The target is an IrrE N-terminal-like domain-containing protein from Weeksellaceae: MKVNTIKIPIYHGELTMILCENWKEVNEKYSMEISDSSDGVVFTPEKEDGYSEYVVAFNRPPKGFVIAHECVHLVNHIFSDRGIRPDIFNDEPQAYLTGFFFQEIEKFLAN

The starting binder is a nanobody, numbered sequentially along its chain: DVQLQASGGGSVQAGGSLRLSCVASQNLSDFESVGWYRQVPGSQRERVALIEDGIKMYAGSVEGRFTISRDNAKNSIYLQMNNLKPEDSAVYYCRAKSRDAYWGQGTQVTVSS

Co-folded model of the target and the binder:
């Protein structure tokens, strides 16, 4: 299982990126039940409030559309945890954060 | 406005079982996250179990003992609690979240040695 953790800019917290061969190890590590049909997942492990940890995991090297799908979930989790509501007329925060996560996930997968 | 009504709490001896229920006033499919939290006096609410984006997640302390489920036809969320321990004693709150988070009124669980 390949793992890397980065700090999330501006909003604080950490992003842990995981590439595994199957969901069994992730399910055991995080006390989860991930469907075998899932290509990628985003979740928030149990932790104390004040800092948020976010996990994005893939059970095989993902195509770009899978990465983009999970980035939307990551941004939604981050905004939801901070009471931030998406606004289609002021969407630059979502756009920049999505791009940041996409780049970091690609870097993770390339190494 | 979303209403959540929790029930099923009570007193039980260690090793016993309880099943908590939470009935929502609207369709459970409207929520991205539904689940159970618990709180002991003087502490923050802690996450016990939830269903989020189709994934079930559990606190490590309850894994293997508690099972979360939902019944969309009854707009209900359940927590089956087996092999209860005194440290499981708390007020249990159901929560449903979409844009906003909605909480039930809580149900007391007391586990005696």
């Amino acid at each position: 299982m390949k793992v890397n953790t980065i700090k999330i800019p501006i909003y604080h917290g950490e992003l842990t990126m995981i590439l595994c061969e199957n969901w069994k190890e992730v399910n055991e590590k995080y006390s989860m039940e991930i469907s075998d049909s899932s290509d990628g997942v985003v979740f928030t492990p149990e932790k104390e409030d004040g800092y948020s940890e976010y996990v994005v995991a893939f059970n095989r090297p993902p195509k770009g559309f899978v990465i983009a799908h999970e980035c939307v979930h990551l941004v939604n989790h981050i905004f939801s945890d901070r009471g931030i509501r998406p606004d289609i007329f002021n969407d630059e925060p979502q756009a920049y954060l999505t791009g940041f996560f996409f780049q970091e996930i690609e870097k993770f997968l390339a190494n | 406005d979303v209403q959540l009504q929790a029930s099923g709490g009570g007193s039980v001896q260690a090793g016993g079982s309880l099943r908590l229920s939470c009935v929502a006033s609207q369709n459970l499919s409207d929520f991205e996250s539904v689940g159970w939290y618990r709180q002991v006096p003087g502490s923050q609410r802690e996450r016990v179990a939830l269903i989020e984006d189709g994934i079930k997640m559990y606190a490590g302390s309850v894994e293997g003992r508690f099972t979360i489920s939902r019944d969309n036809a009854k707009n209900s969320i359940y927590l089956q609690m087996n092999n209860l321990k005194p440290e499981d004693s708390a007020v249990y709150y159901c929560r449903a979240k979409s844009r906003d988070a909605y909480w039930g009124q809580g149900t007391q669980v007391t586990v005696s040695s």

The site spans the target's loop at S31–I34, a strand at V41–F43 and the loop after it, a helix bearing H73, H77 and S80, and the loop around R85. The binder meets it through CDR2, CDR3 and nearby framework residues. Every structure and binding outcome here is computed, not measured. Each step makes substitutions in the binder's parent sequence, the best design up to that point, and is judged against it.

The first step is S98D, at a CDR3 serine with no consistent target contact. It is expected to leave the complex about as stable as before. The aspartate finds no partner either, which probably explains why the charge matters little. S98 stays.

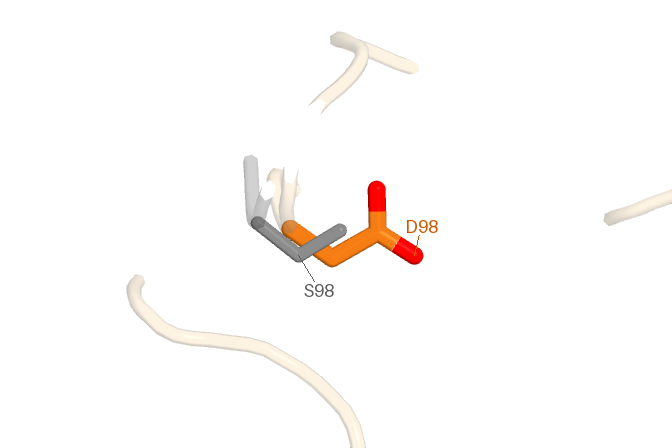
S98D, with no target residue near enough to draw; close-ups show old side chains in gray, new ones in orange and target residues in blue. The close-ups each come from a single predicted structure, whose polar contacts are dashed; the text goes by what most predictions agree on, which may be fewer bonds.

Next comes I55V/Y58K in CDR2. I55 rests against target I34 and V41, while Y58 pairs its backbone with target S31, lies against S31 and E33, and hydrogen-bonds to E33. The pair reduces predicted binding and is dropped. No reliable pose emerges; losing the aromatic ring is a plausible cause, but the substitutions cannot be separated.

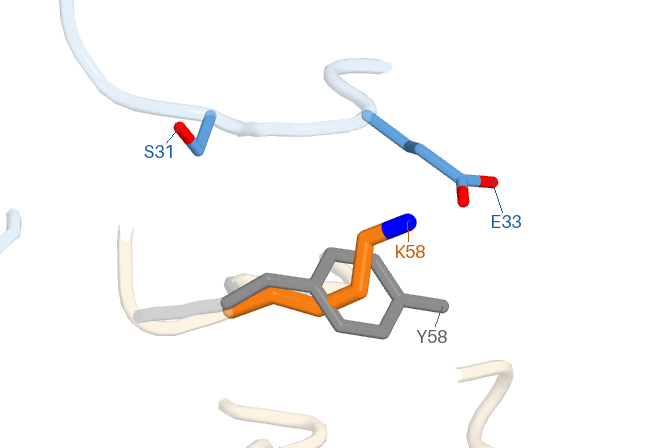
Y58K overlaid on the parent's pose, with target S31 and E33.

I55A/S98N revisits the isoleucine beside target I34 and V41 and the unengaged serine. The computed verdict is neutral, so the parent sequence stands. A55 retains only the I34 contact, and N98 makes a backbone hydrogen bond to target S80. Either the isoleucine's bulk is dispensable or the two changes offset each other.

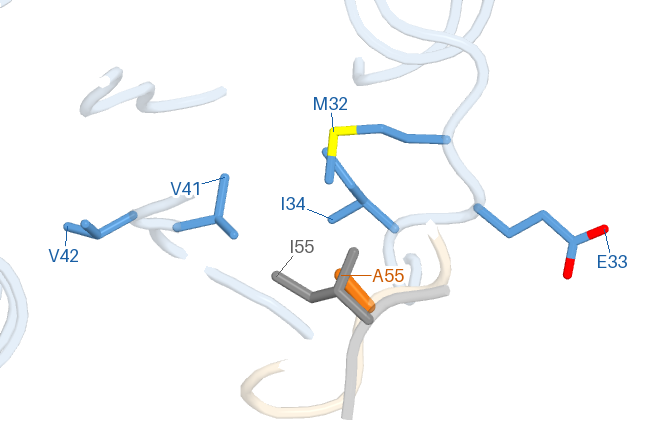
I55A beside target M32, E33, I34, V41 and V42.

D53H/I55A makes the same truncation and replaces a CDR2 aspartate that only grazes target H73 and H77. Predicted binding surpasses the parent's, and both substitutions carry forward. H53 settles against target H73, while A55 still touches I34. The ring plausibly fills space the short aspartate leaves open, though it is not tested alone.

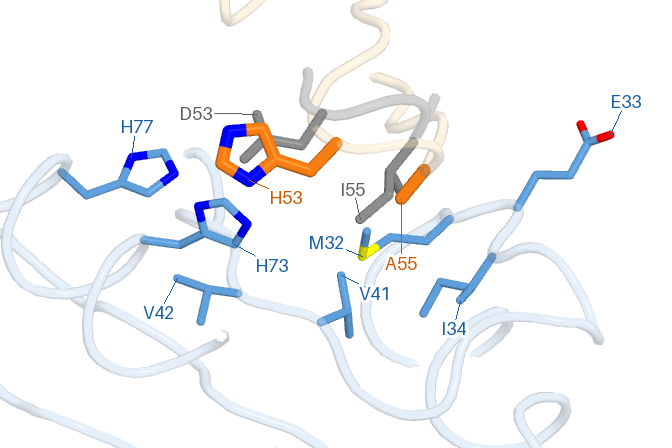
D53H/I55A with target H73, H77 and the region around I34 and V41.

E32S/K56S changes a CDR1 glutamate with no lasting contact and a CDR2 lysine that holds target E33 through backbone pairing, packing and a salt bridge. The variant is predicted to bind far worse and is set aside. Its pose is uncertain. Serine cannot form the salt bridge, making position 56 the likelier culprit.

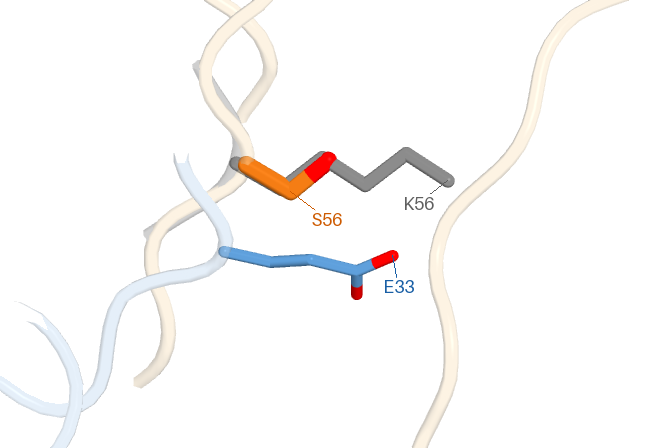
K56S overlaid on the parent's pose, with target E33.

G54S/A55S adds hydroxyls to CDR2, where G54 skims target E33 and S35 and A55 touches target I34. This moves predicted binding essentially nowhere and is not kept. S54 also brushes target S38, S55 stays against I34, and binder Y58 loses its packing against target S31. Small polar residues appear tolerated here.

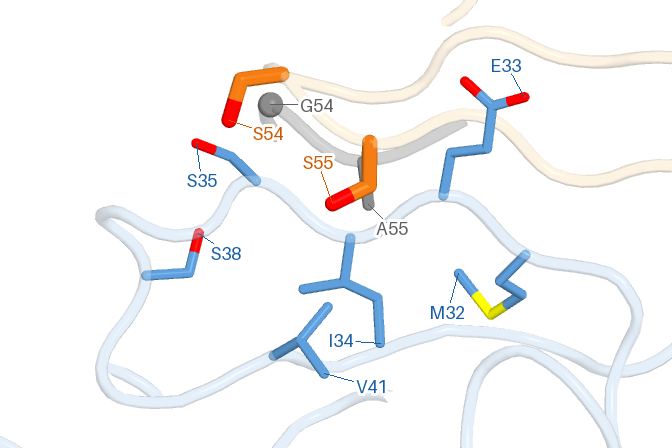
G54S/A55S near target E33, I34, S35 and S38.

M57L alters a CDR2 methionine lying against target M32 and F43. The complex is expected to remain about as strong, and M57 stays. Leucine keeps M32 but no longer engages F43, suggesting that either hydrophobic side chain serves in this background.

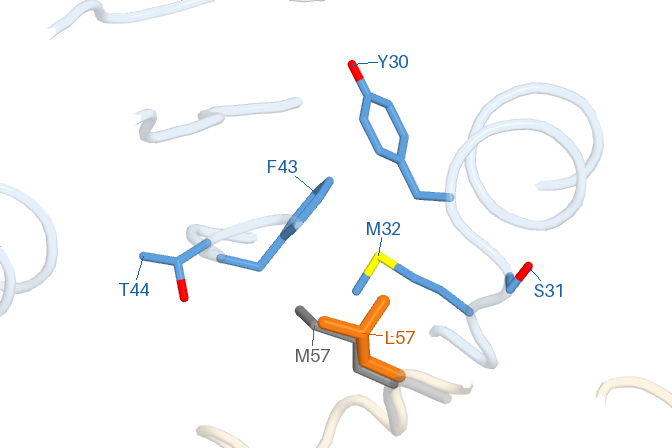
M57L among target Y30, S31, M32, F43 and T44.

K56E reverses the charge of the lysine that pairs with target E33. It sharply reduces predicted binding and is discarded. The variant cannot be placed with confidence. This single substitution isolates position 56: an acid facing E33 would turn attraction into repulsion, and the serine result also fits a need for positive charge.

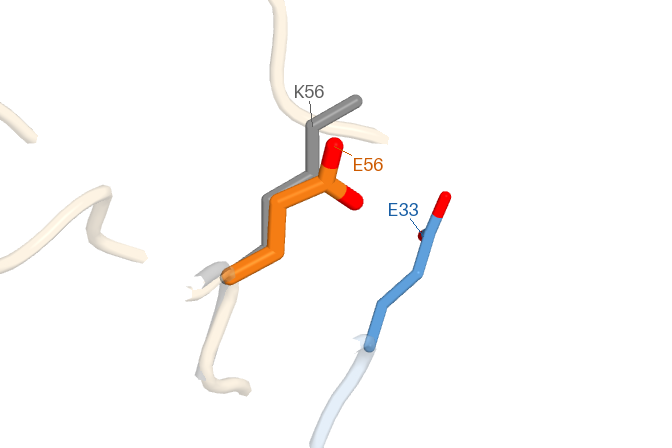
K56E overlaid on the parent's pose, with target E33.

Y58L/D100E replaces the tyrosine that lies against target S31 and pairs with its backbone, along with a CDR3 aspartate lacking any regular contact. The computed verdict is a large loss, so neither is kept. Again there is no dependable pose. Both variants lacking Y58 fare poorly, which points to the tyrosine, although each carries a second substitution.

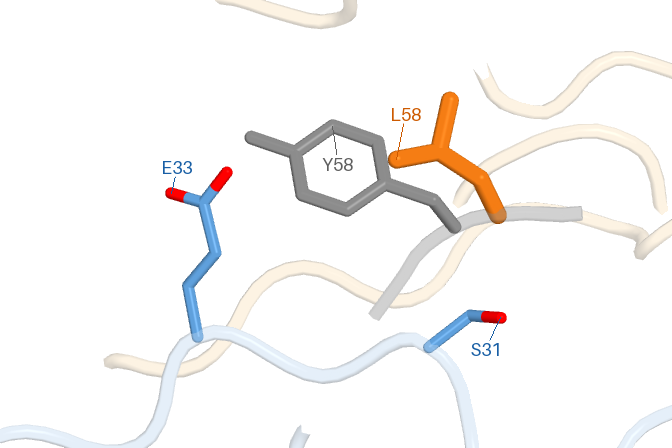
Y58L with target S31 and E33.

R99Y changes a CDR3 arginine pressed against target R85, positive charge beside positive charge. Modelled binding exceeds the parent's, and the variant becomes the parent sequence. Y99 spreads across target S80, I84, R85 and P86, while binder E52 and H53 gain hydrogen bonds to target T44 and H77, respectively. Relief of repulsion and broader packing probably both help.

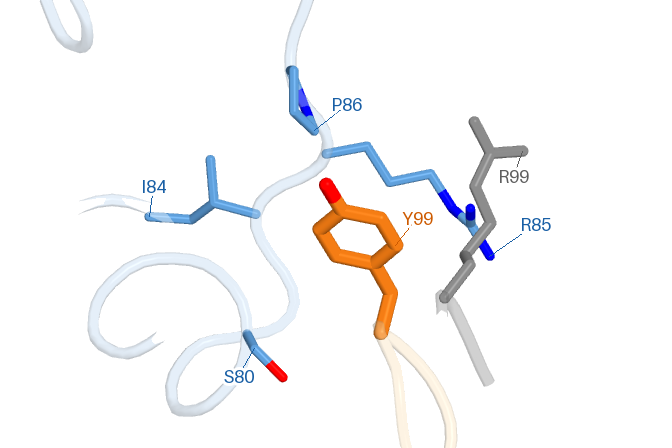
R99Y against target S80, I84, R85 and P86.

In E52Q/M57L, the outgoing CDR2 glutamate hydrogen-bonds to target T44 and leans on H77, and the methionine touches target M32, F43 and T44. The variant is predicted to bind far better, and both substitutions are adopted. Q52 keeps the glutamate's contacts and adds a hydrogen bond to the T44 backbone, plausibly because an amide can donate where a carboxylate only accepts. L57 sits against target Y30 and M32. Binder E32 gains a hydrogen bond to target N76, while binder Y58 loses one to target E33.

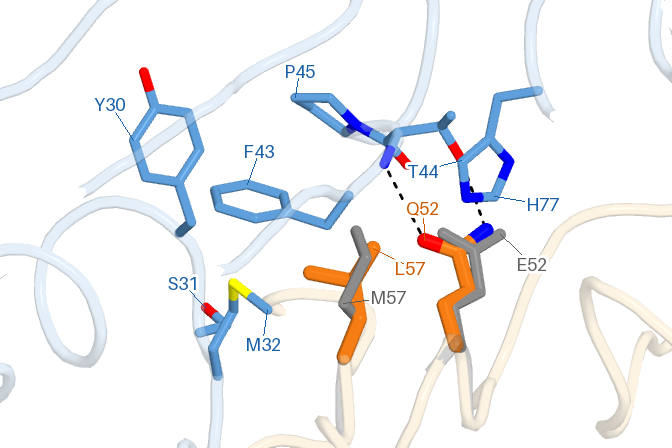
E52Q/M57L with target Y30, M32, F43, T44 and H77.

L57M puts methionine back in place of the leucine beside target Y30 and M32. This pushes predicted binding downward, so L57 stays. Methionine returns to target M32, F43 and T44, and binder E32 shifts from target N76 to H77 and S80. Leucine therefore contributes in this background despite being neutral earlier; the contacts do not clearly show why.

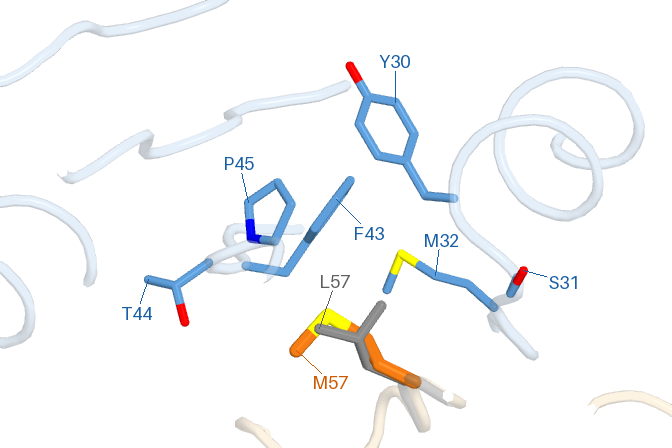
L57M near target Y30, M32, F43 and T44.

A55V/L57M replaces that leucine again and enlarges an alanine that only brushes target M32, E33, I34 and V41. It is expected to weaken the complex greatly and is dropped. V55 presses on target M32, M57 touches M32 and F43, and the salt bridge from binder K56 to target E33 disappears. The loss exceeds that of L57M alone, suggesting that the branched valine disturbs its neighbor's pairing.

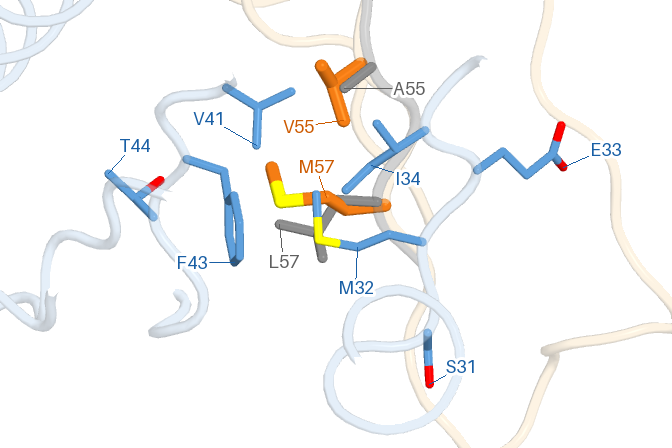
A55V/L57M around target M32, E33, I34, V41 and F43.

L57K/Y99S changes the leucine against target Y30 and M32 and the tyrosine now covering target F79, S80 and I84–P86. Predicted binding falls steeply, and the parent sequence is retained. No trustworthy pose remains. A charge in a hydrophobic patch, lost packing at position 99, or both could be responsible.

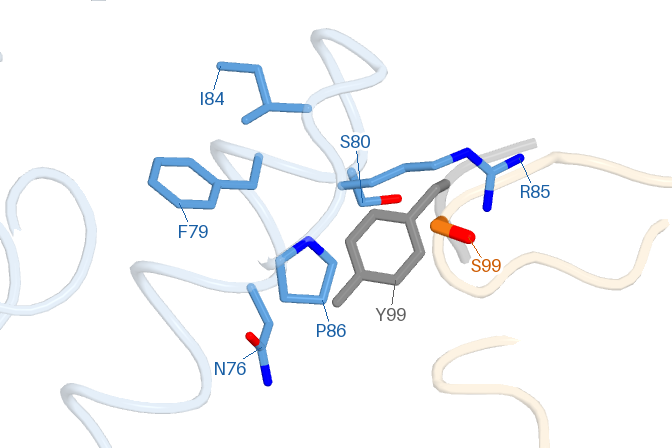
Y99S overlaid on the parent's pose, with target N76, F79, S80 and I84–P86.

E32V/Y99V replaces the same tyrosine, spanning target F79, S80 and I84–P86, and the glutamate that touches and hydrogen-bonds to target N76. The computed verdict is a gain, and both carry forward. V32 lies against target H77, and V99 against target G83 and R85. Binder H53 adds a hydrogen bond to target H73, and binder R47 comes against target E46. Neither valine can be credited alone, but position 99 evidently does not require a ring.

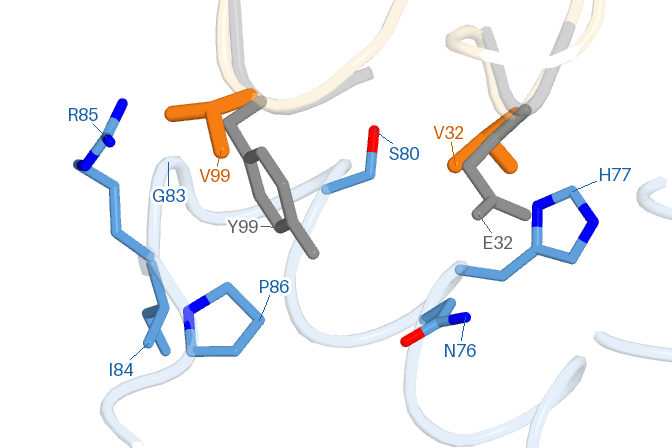
E32V/Y99V with target N76, H77, S80, G83 and R85.

Q52E/H53L changes the glutamine that bonds to target T44 and rests on H77, and the histidine that touches and hydrogen-bonds to target H73 and H77. Predicted binding trails the parent's by a wide margin, so both are rejected. The pose is unresolved. Losing the amide donor and the histidine's hydrogen bonds could each contribute.

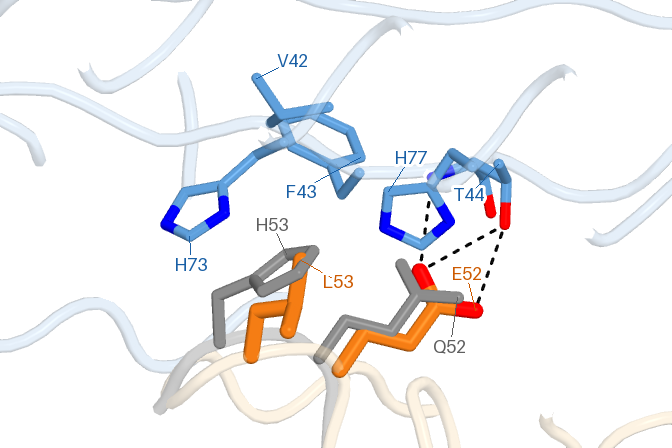
Q52E/H53L near target V42, F43, T44, H73 and H77.

The best design is the starting nanobody with E32V/E52Q/D53H/I55A/M57L/R99V, confidently posed and predicted to bind far better than the start: DVQLQASGGGSVQAGGSLRLSCVASQNLSDFVSVGWYRQVPGSQRERVALIQHGAKLYAGSVEGRFTISRDNAKNSIYLQMNNLKPEDSAVYYCRAKSVDAYWGQGTQVTVSS

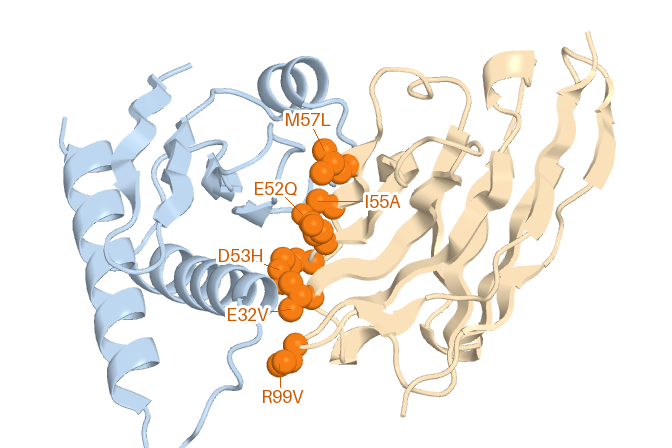
The final complex, with the target pale blue, the binder pale orange and the substituted side chains as orange spheres.

The predictions favor an interface carried by CDR2. Binder K56 supplies positive charge to target E33, and K56 and Y58 pair their backbones with the target's S31–E33 loop. Between them, leucine at 57 suits target M32, while position 55 does well with alanine and tolerates serine. Toward the helix, the favored combination is an amide at binder 52 for target T44, histidine at 53 for target H73 and H77, and valine at 32 against H77. Position 99 suits an uncharged side chain that packs beside target R85, such as valine or tyrosine. Binder R47, E63 and K97 contact target T44, S31 and S80, respectively, but remain untested.

The predictions most clearly disfavor an acid at binder 56 and arginine at 99. Serine at 56 or 99, lysine at 57, valine at 55, replacing Y58, and Q52E/H53L also look worth avoiding, though that evidence comes from paired substitutions.